# A helical minibinder against RimM

The target, ribosome maturation factor RimM from a Bacillota bacterium: MKGTRAWVVIGEITKPHGVRGAVRVLPHTDYPQRFDSLSEVYLGTDDDPEPKQMSFSLLGWQKDQLICRLGGVDSRDAAEKLRGKLLMVPREEAVPLPEGYYYIFDLVGLAVHTEDGEYLGRLKEVLQPGANDVYIVEAADGSGEILLPAIKEVILDVNLREGRMLVRLLPGLLEEE

The starting binder, 63 residues long: MSREEAFEEISRPLLRLFRKTGNKEFKENFVIFLANWGSFSEEEYEELYSLFVEARREYLRRR

Structure prediction before any mutation:
Amino acid sequence: MKGTRAWVVIGEITKPHGVRGAVRVLPHTDYPQRFDSLSEVYLGTDDDPEPKQMSFSLLGWQKDQLICRLGGVDSRDAAEKLRGKLLMVPREEAVPLPEGYYYIFDLVGLAVHTEDGEYLGRLKEVLQPGANDVYIVEAADGSGEILLPAIKEVILDVNLREGRMLVRLLPGLLEEE
Amino acid sequence: MSREEAFEEISRPLLRLFRKTGNKEFKENFVIFLANWGSFSEEEYEELYSLFVEARREYLRRR
């Protein structure tokens, strides 16, 4: 029986690296060492029901991006065609991360509450601008987006089992009258 | 500019403008401020303030 597998994104190809088909990958986790033992991935897009399996080799790092080789990708032209493609694994093959580290796919959808118990909304997106990640919460009251820096002063707890994130709102994070 | 000054001169005005207008450039500047929360030097806060002033001026010019 062909099972329908749940796919989770662990990285995104951002551009070619060099002329022999290597690519740069932005990891979708704050624990990029997860990729040290990875030997295969699935390549696809957000809505792809059957991403393509490919061998994977980590070649190195530059700051916040991996330098990787994918099987069968042997030229810069071939690598260029992969720009924007996602690296995925089946959900059951997403290895656990050390405590305090998360995949983006585990964070999206969490119910975000303040220390006082106020429900802010659901985490919609994680931006990775370089220094701190920025969490975007879709406000439950329809007021738009709440943007939070992913720092220990603000992100107090993440409980994946309960589907909750506890935050502290520092001055300047919400508009106050 | 100190971090306390940046909070009053950049963060609060940027958030208000982003919320009020939905303008992408204000959101991007606010993201930069958050991405560097507590790590910018006083000179870097001055540079961010200049970016904010230019973004606000450009927005008002188009009204």

The site on RimM combined a hydrophobic strand surface (Leu127, Val134, Leu147, Pro149), a loop from Pro129 to Asn132, and a tail in which Leu173 and Leu174 preceded three glutamates. The binder's first helix lay along the tail and its second across the strands. Residues numbered above 100 are the target's throughout.

All structures here were modelled, and every binding effect is a prediction rather than a measurement. Each variant was built on the best design so far, the current lead, and its swaps were kept only if it took over.

## The first helix and the edges of the site

Alanine in place of Leu15, methionine in place of Arg19 and arginine in place of Lys27, introduced into the starting design, shifted predicted binding unfavorably. Leu15 had rested against RimM's tail, Arg19 had hydrogen-bonded to the backbone of Ser143 and Glu145, and Lys27, on the second helix, had paired with Glu145. The variant could not be placed reliably, leaving its contacts unknown.

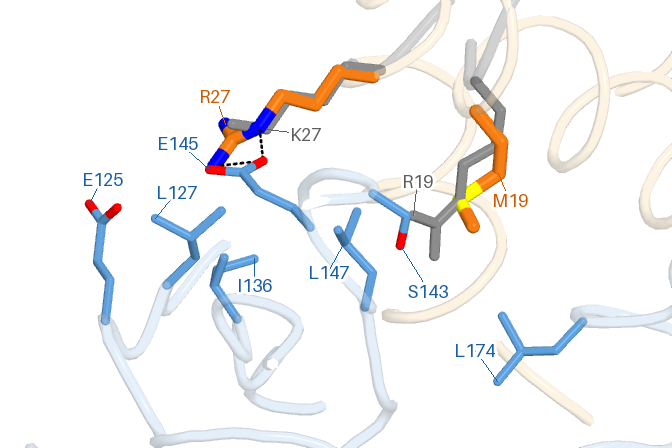
Met19 and Arg27 near RimM's Ser143 and Glu145, with old side chains gray, new ones orange and target residues blue. Each close-up shows one of several predicted models, with close polar atoms joined by dashes; some don't hold up in repeat predictions, and the text doesn't count them.

For tyrosine in place of Phe7, histidine in place of Arg19 and glycine in place of Lys27, the prediction was a large loss of affinity. Phe7, early in the first helix, had touched Pro171 and Gly172. No dependable pose emerged, but glycine cannot form Lys27's salt bridge and tends to loosen helices.

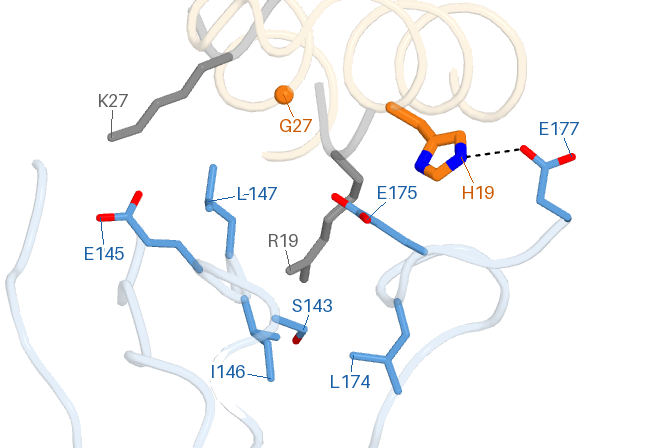
His19 and Gly27 with the target's Ser143, Glu145 and Leu147.

A binder with isoleucine in place of Phe7, glutamine in place of Arg19 and arginine in place of Ala35 was a much weaker predicted hit. Ala35, ending the second helix, had sat against Pro129, close enough for backbone hydrogen bonding with Asn132. Arginine may not fit there, though the docking was too uncertain to tell.

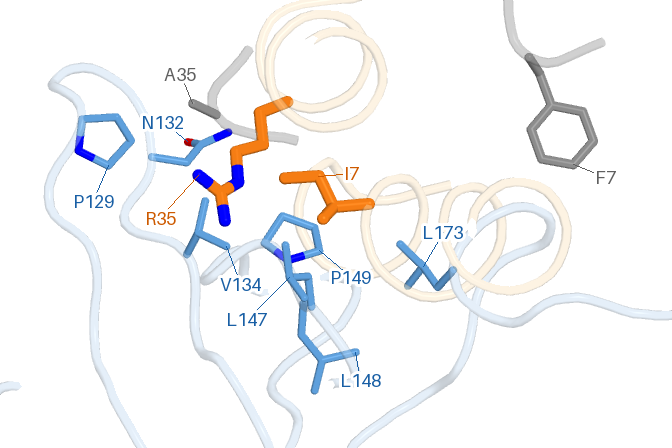
Arg35 and Ile7, laid onto the earlier pose, with the target's Pro129, Asn132 and Leu173.

With glutamate in place of Arg19, tyrosine in place of Ala35 and leucine in place of Trp37, the binder appeared to bind far less tightly in the model. Its position was unresolved, and each swap was suspect. Glutamate could repel Glu145, tyrosine could crowd Pro129, and leucine offered less surface than the loop tryptophan that had covered Ile151, Leu170 and Leu173.

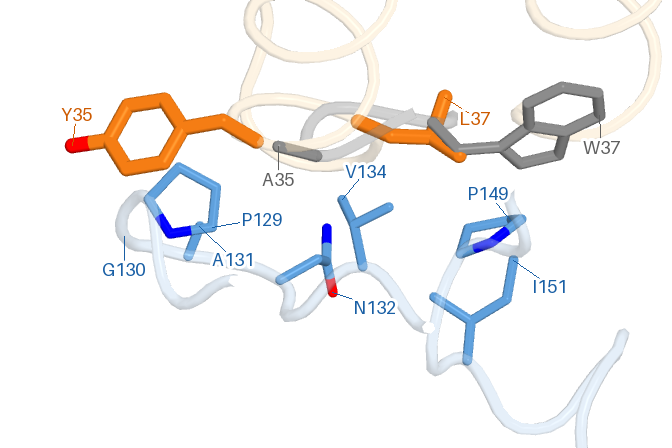
Tyr35 and Leu37 near the target's Pro129, Asn132 and Ile151.

Tyrosine in place of Arg16 and tryptophan in place of Ala35 shifted predicted binding sharply for the worse. Again there was no trustworthy pose. Since Arg16, on the first helix, had only grazed Glu175, bulk at position 35 was the likelier cause.

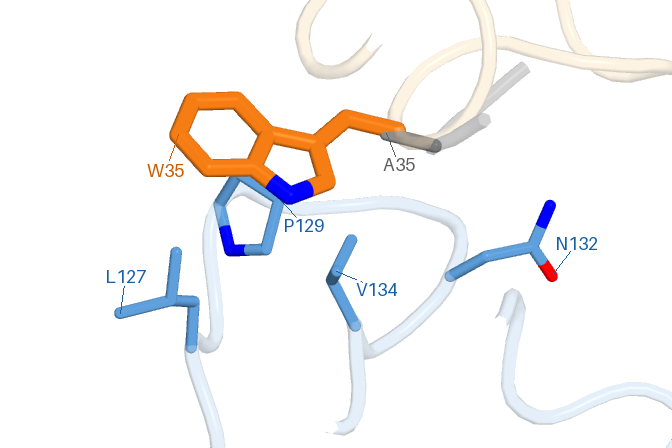
Trp35 beside the target's Leu127, Pro129 and Asn132.

## The second helix and the following loop

For serine in place of Phe30 and isoleucine in place of Val31, the predicted outcome was a loss of affinity. Phe30 had covered Leu147, while Val31 had met Leu127 and Pro129. Serine presumably gave up hydrophobic contact, but with the complex poorly defined, isoleucine's share was unclear.

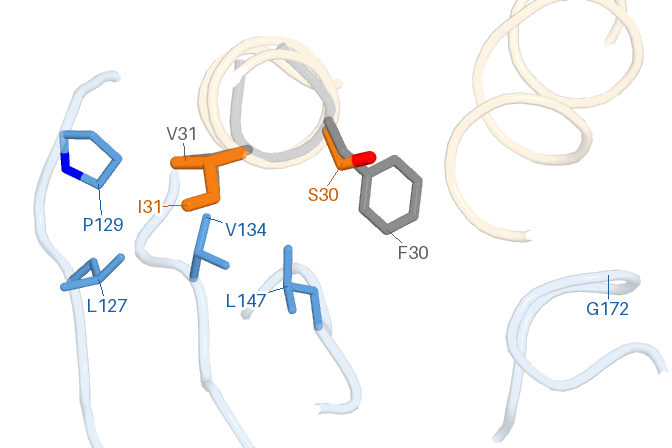
Ile31 and Ser30 with the target's Leu127, Pro129 and Leu147.

The variant with lysine in place of Arg19 and glycine in place of Leu34 was computed to be a far weaker hit. Leu34 had occupied the middle of the hydrophobic surface, touching Val134, Leu147 and Pro149. Glycine would leave that patch bare, although no reliable pose was available to show it.

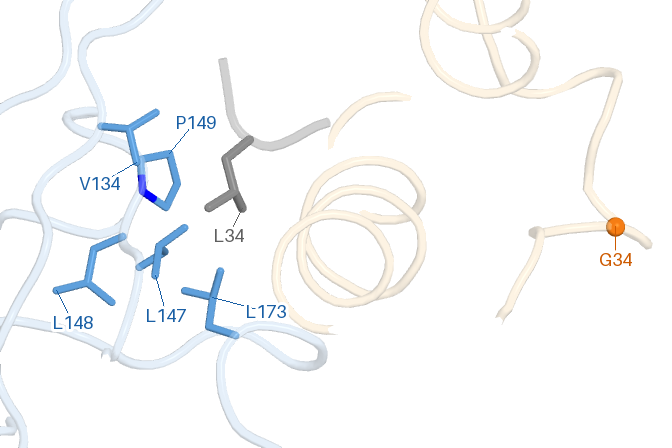
Gly34, laid onto the earlier pose, facing the target's Val134, Leu147 and Pro149.

With lysine in place of Arg19 and histidine in place of Ser39, the modelled binder appeared to bind more tightly, and it became the current lead. Lys19 gave up arginine's backbone hydrogen bonds and merely brushed Glu176, while His39 reached Ala131 from a previously uninvolved loop position. The binder's Arg12 also paired with Glu177, Leu15 reached Glu176, and Phe33 met Leu173. Neither swap was isolated, but lysine's acceptance here pointed to Gly34 as the previous variant's problem.

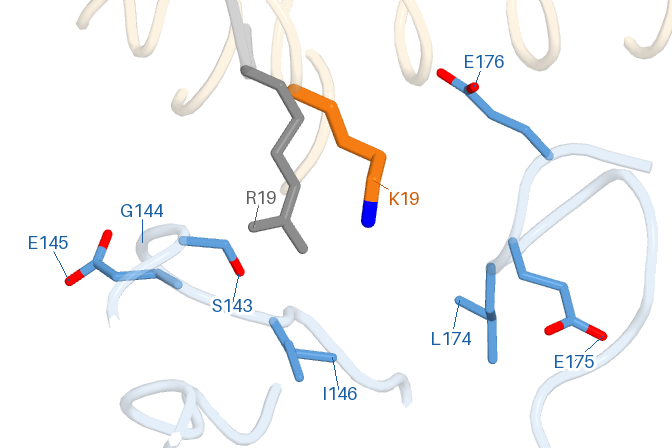
Lys19 near the target's Ser143, Glu145 and Glu176.

Tyrosine in place of Phe30, glutamine in place of Gly38 and lysine in place of Leu51 shifted predicted binding very favorably, and all three were carried forward. Tyr30 kept the ring against Leu147 and added a hydrogen bond to the backbone of Leu173, plausibly tethering the tail beside the strands. In the loop, where glycine had made no lasting contact, Gln38 lay against Ile151 and hydrogen-bonded to Glu153. Position 51, on the third helix, stayed clear of RimM. Some backbone hydrogen bonds to Ala131 and Asn132 disappeared, a cost the new contacts apparently outweighed.

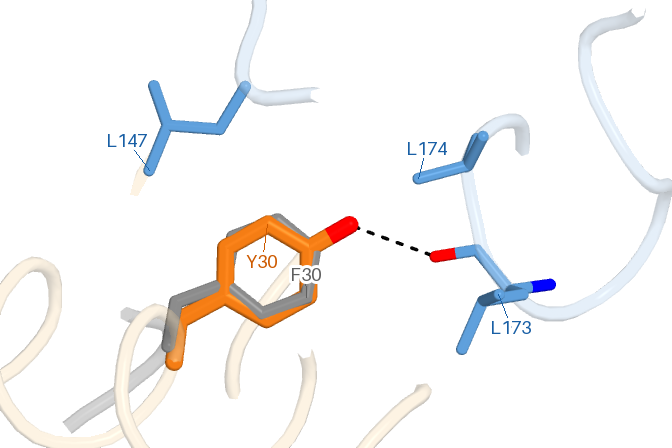
Tyr30 with the target's Leu147, Leu173 and Leu174.

## The tail and the strand surface

For glutamine in place of Leu15, alanine in place of Val31 and glutamate in place of Ser50, the prediction was a steep drop in affinity. Gln15 traded leucine's packing against Leu174 and Glu175 for a hydrogen bond to the Glu175 backbone. Ala31 retained Val134 but fell short of Leu127 and Pro129, so both helices lost nonpolar contact. Position 50 remained outside the interface.

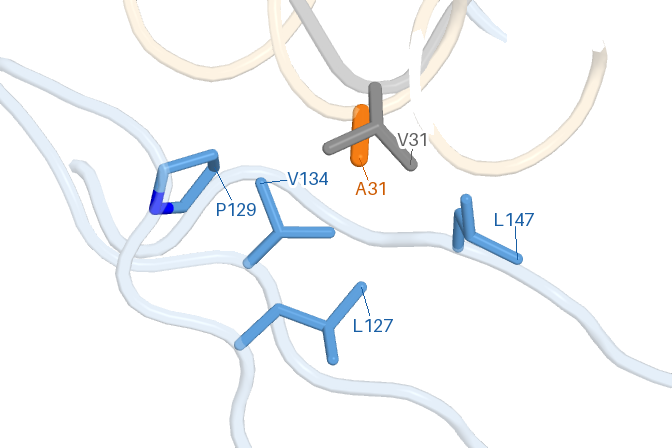
Ala31 facing the target's Leu127, Pro129 and Val134.

A binder with glutamine in place of Leu15, alanine in place of Glu47 and leucine in place of Arg56 was a much weaker predicted hit than the current lead. Neither third-helix position engaged RimM, which cast suspicion on Gln15. It still touched Leu174 and Glu175 and made backbone hydrogen bonds along the tail, yet Phe33 lost Leu173 and Val31 lost Val134. Those bonds may not have repaid the cost of stripping water from an amide.

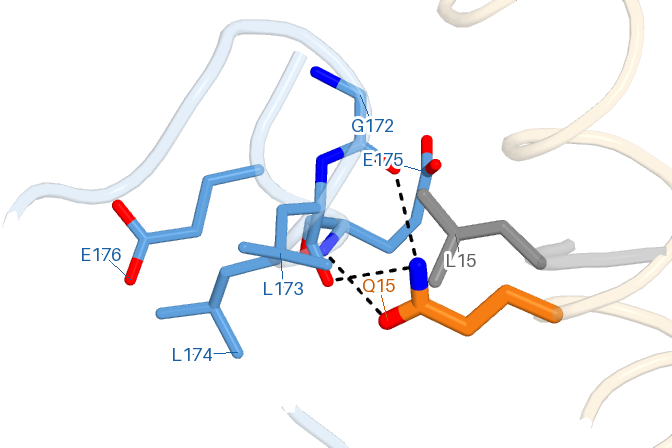
Gln15 along the target's tail from Gly172 to Glu176.

With arginine in place of Lys20 and alanine in place of Val31, the binder appeared, by computation, to bind far less tightly. Position 20, on the first helix, made no persistent contact either way. Ala31 only skimmed the hydrophobic surface, and Tyr30's bond to Leu173 vanished, suggesting that valine helped seat the second helix.

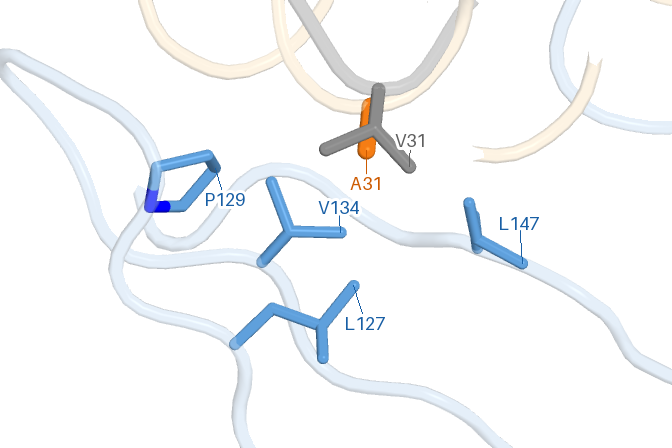
Ala31 with the target's Leu127, Pro129, Val134 and Leu147.

Valine in place of Phe7 and isoleucine in place of Leu15 moved predicted binding in the unfavorable direction. Val7 touched Gly172 instead of Leu173, while Ile15 kept leucine's partners and added Glu176. Arg12's salt bridge to Glu177 broke. Losing the ring against Leu173 might explain the result, but so might isoleucine's different branching.

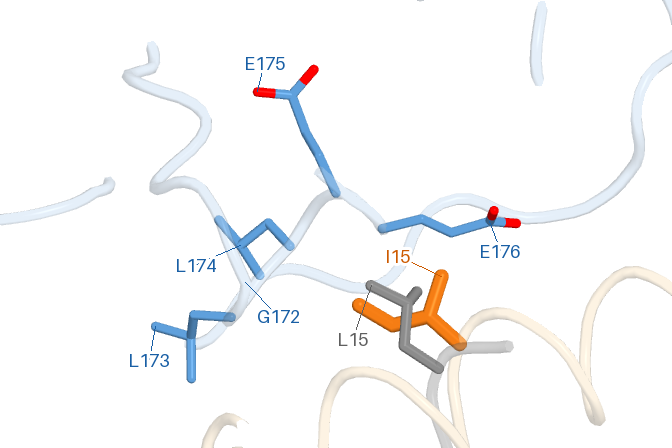
Ile15 beside the target's Leu174, Glu175 and Glu176.

For lysine in place of Arg12 and tyrosine in place of Leu15, the computed outcome was a large loss of affinity. Lys12 lay against Gly172 and Glu175 without arginine's salt bridge to Glu177. Tyr15 still met Leu174 and Glu175, but the binder's Phe33, Leu34 and Trp37 all lost Leu173, as though the larger ring had displaced the tail.

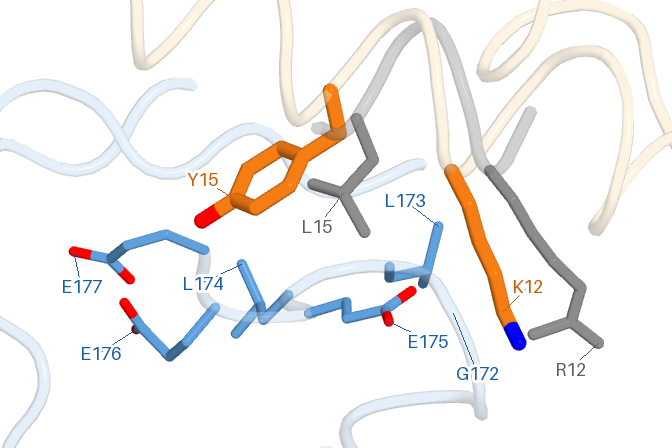
Tyr15 and Lys12 along the target's tail from Gly172 to Glu177.

The variant with glutamine in place of Arg16 and phenylalanine in place of Val31 was a far weaker predicted hit. In the current lead, Arg16 formed a salt bridge with Glu176, which neutral glutamine could not reproduce. Phenylalanine may also have overfilled valine's niche, but the pose was too doubtful to separate these effects.

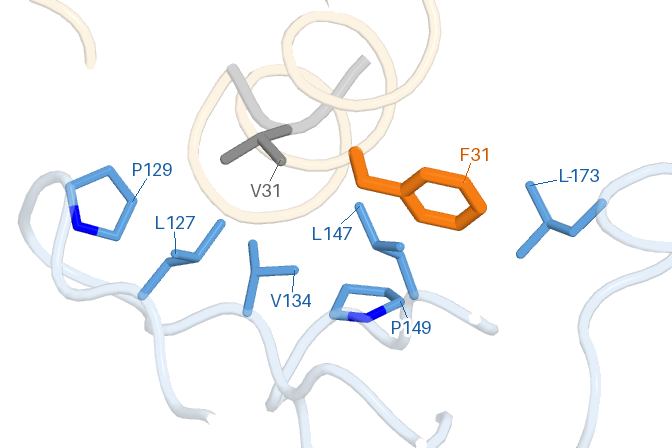
Phe31 among the target's Leu127, Pro129 and Val134.

With glutamine in place of Leu15 and alanine in place of Val31, the modelled binder appeared to bind much less tightly. Gln15 hardly engaged the tail, and Ala31 held only Val134. The pair therefore sufficed for a large predicted loss without the Glu50 that had accompanied it earlier.

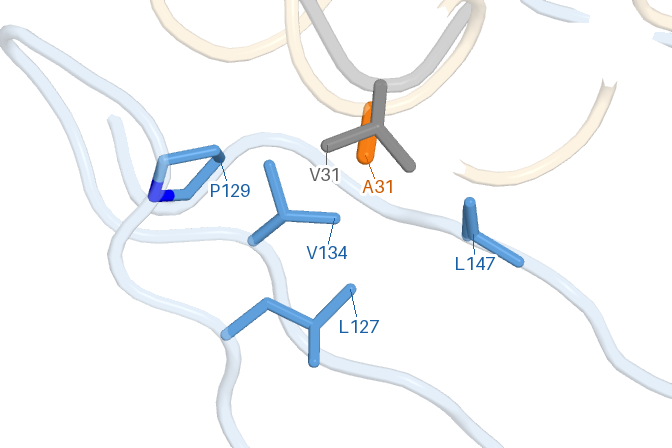
Ala31 opposite the target's Val134, Leu127 and Pro129.

Glutamine in place of Leu15, tryptophan in place of Phe18 and lysine in place of Glu42 shifted predicted binding strongly downward. Trp18, on the first helix, preserved the contact with Leu147, and third-helix position 42 stayed away from RimM. Gln15 again hydrogen-bonded to the tail backbone, while the Arg12 salt bridge and Tyr30 hydrogen bond were lost. Glutamine was the recurring suspect, though tryptophan could have contributed.

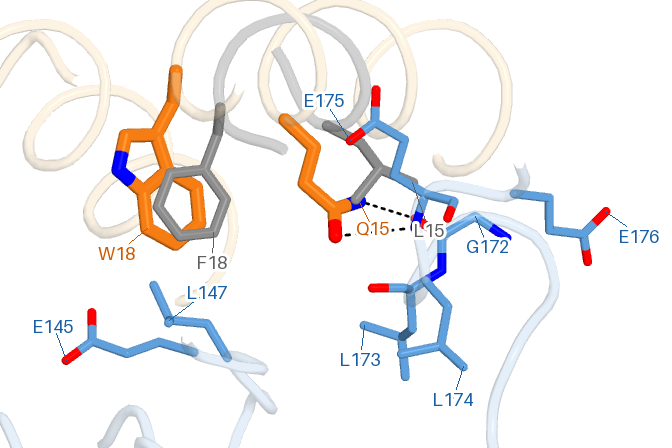
Gln15 and Trp18 with the target's Leu147, Leu174 and Glu175.

For histidine in place of Leu15 and glutamate in place of Tyr30, the prediction was a heavy loss of affinity. The binder shifted, and His15 left the tail to hydrogen-bond with the Glu145 backbone. Glu30 still touched Leu147 but lacked the bond to Leu173, and Phe18 lost Leu147. A carboxylate probably suited this oily patch poorly.

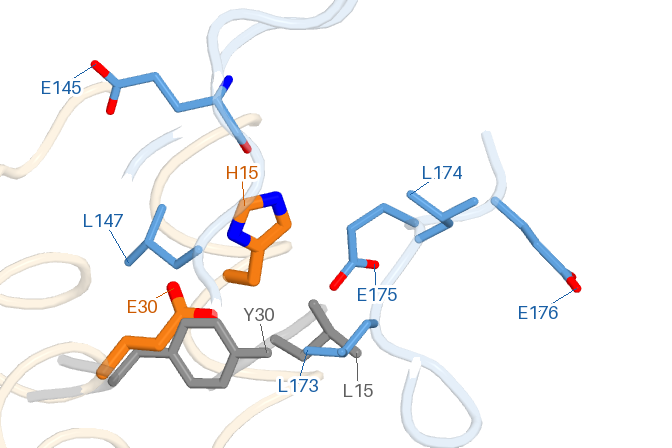
His15 and Glu30 near the target's Glu145, Leu147 and Leu173.

## What RimM wants from a binder

The best design carried Lys19, Tyr30, Gln38, His39 and Lys51. It was predicted to bind far better than the start, with a confidently modelled interface.

Its sequence: MSREEAFEEISRPLLRLFKKTGNKEFKENYVIFLANWQHFSEEEYEELYSKFVEARREYLRRR

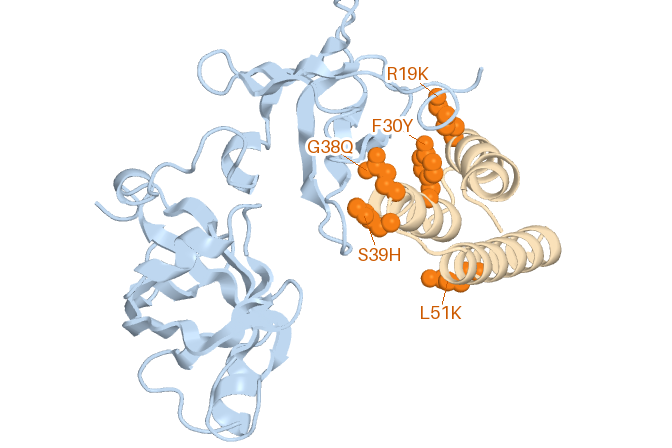
The final complex, with RimM pale blue, the binder pale orange and side chains that differ from the start as orange spheres.

The predictions favored a hydrophobic center, with the binder's Phe18, Tyr30, Val31 and Leu34 covering RimM's strands, Phe7, Phe33 and Trp37 meeting Leu173, and Leu15 against Leu174. Size seemed to matter: leucine at 15, valine at 31 and a small alanine at 35 fared best, although their replacements always came with other swaps.

Around that center, the models favored Arg12, Arg16 and Lys27 opposite RimM's glutamates. The largest predicted gain came with hydrogen bonds added from Tyr30 to the Leu173 backbone and from Gln38 to Glu153, with hydrophobic packing preserved. The predictions argued against polar or aromatic residues at 15, serine or glutamate at 30, shrinking or enlarging 31, glycine at 27 or 34, and bulk at 35.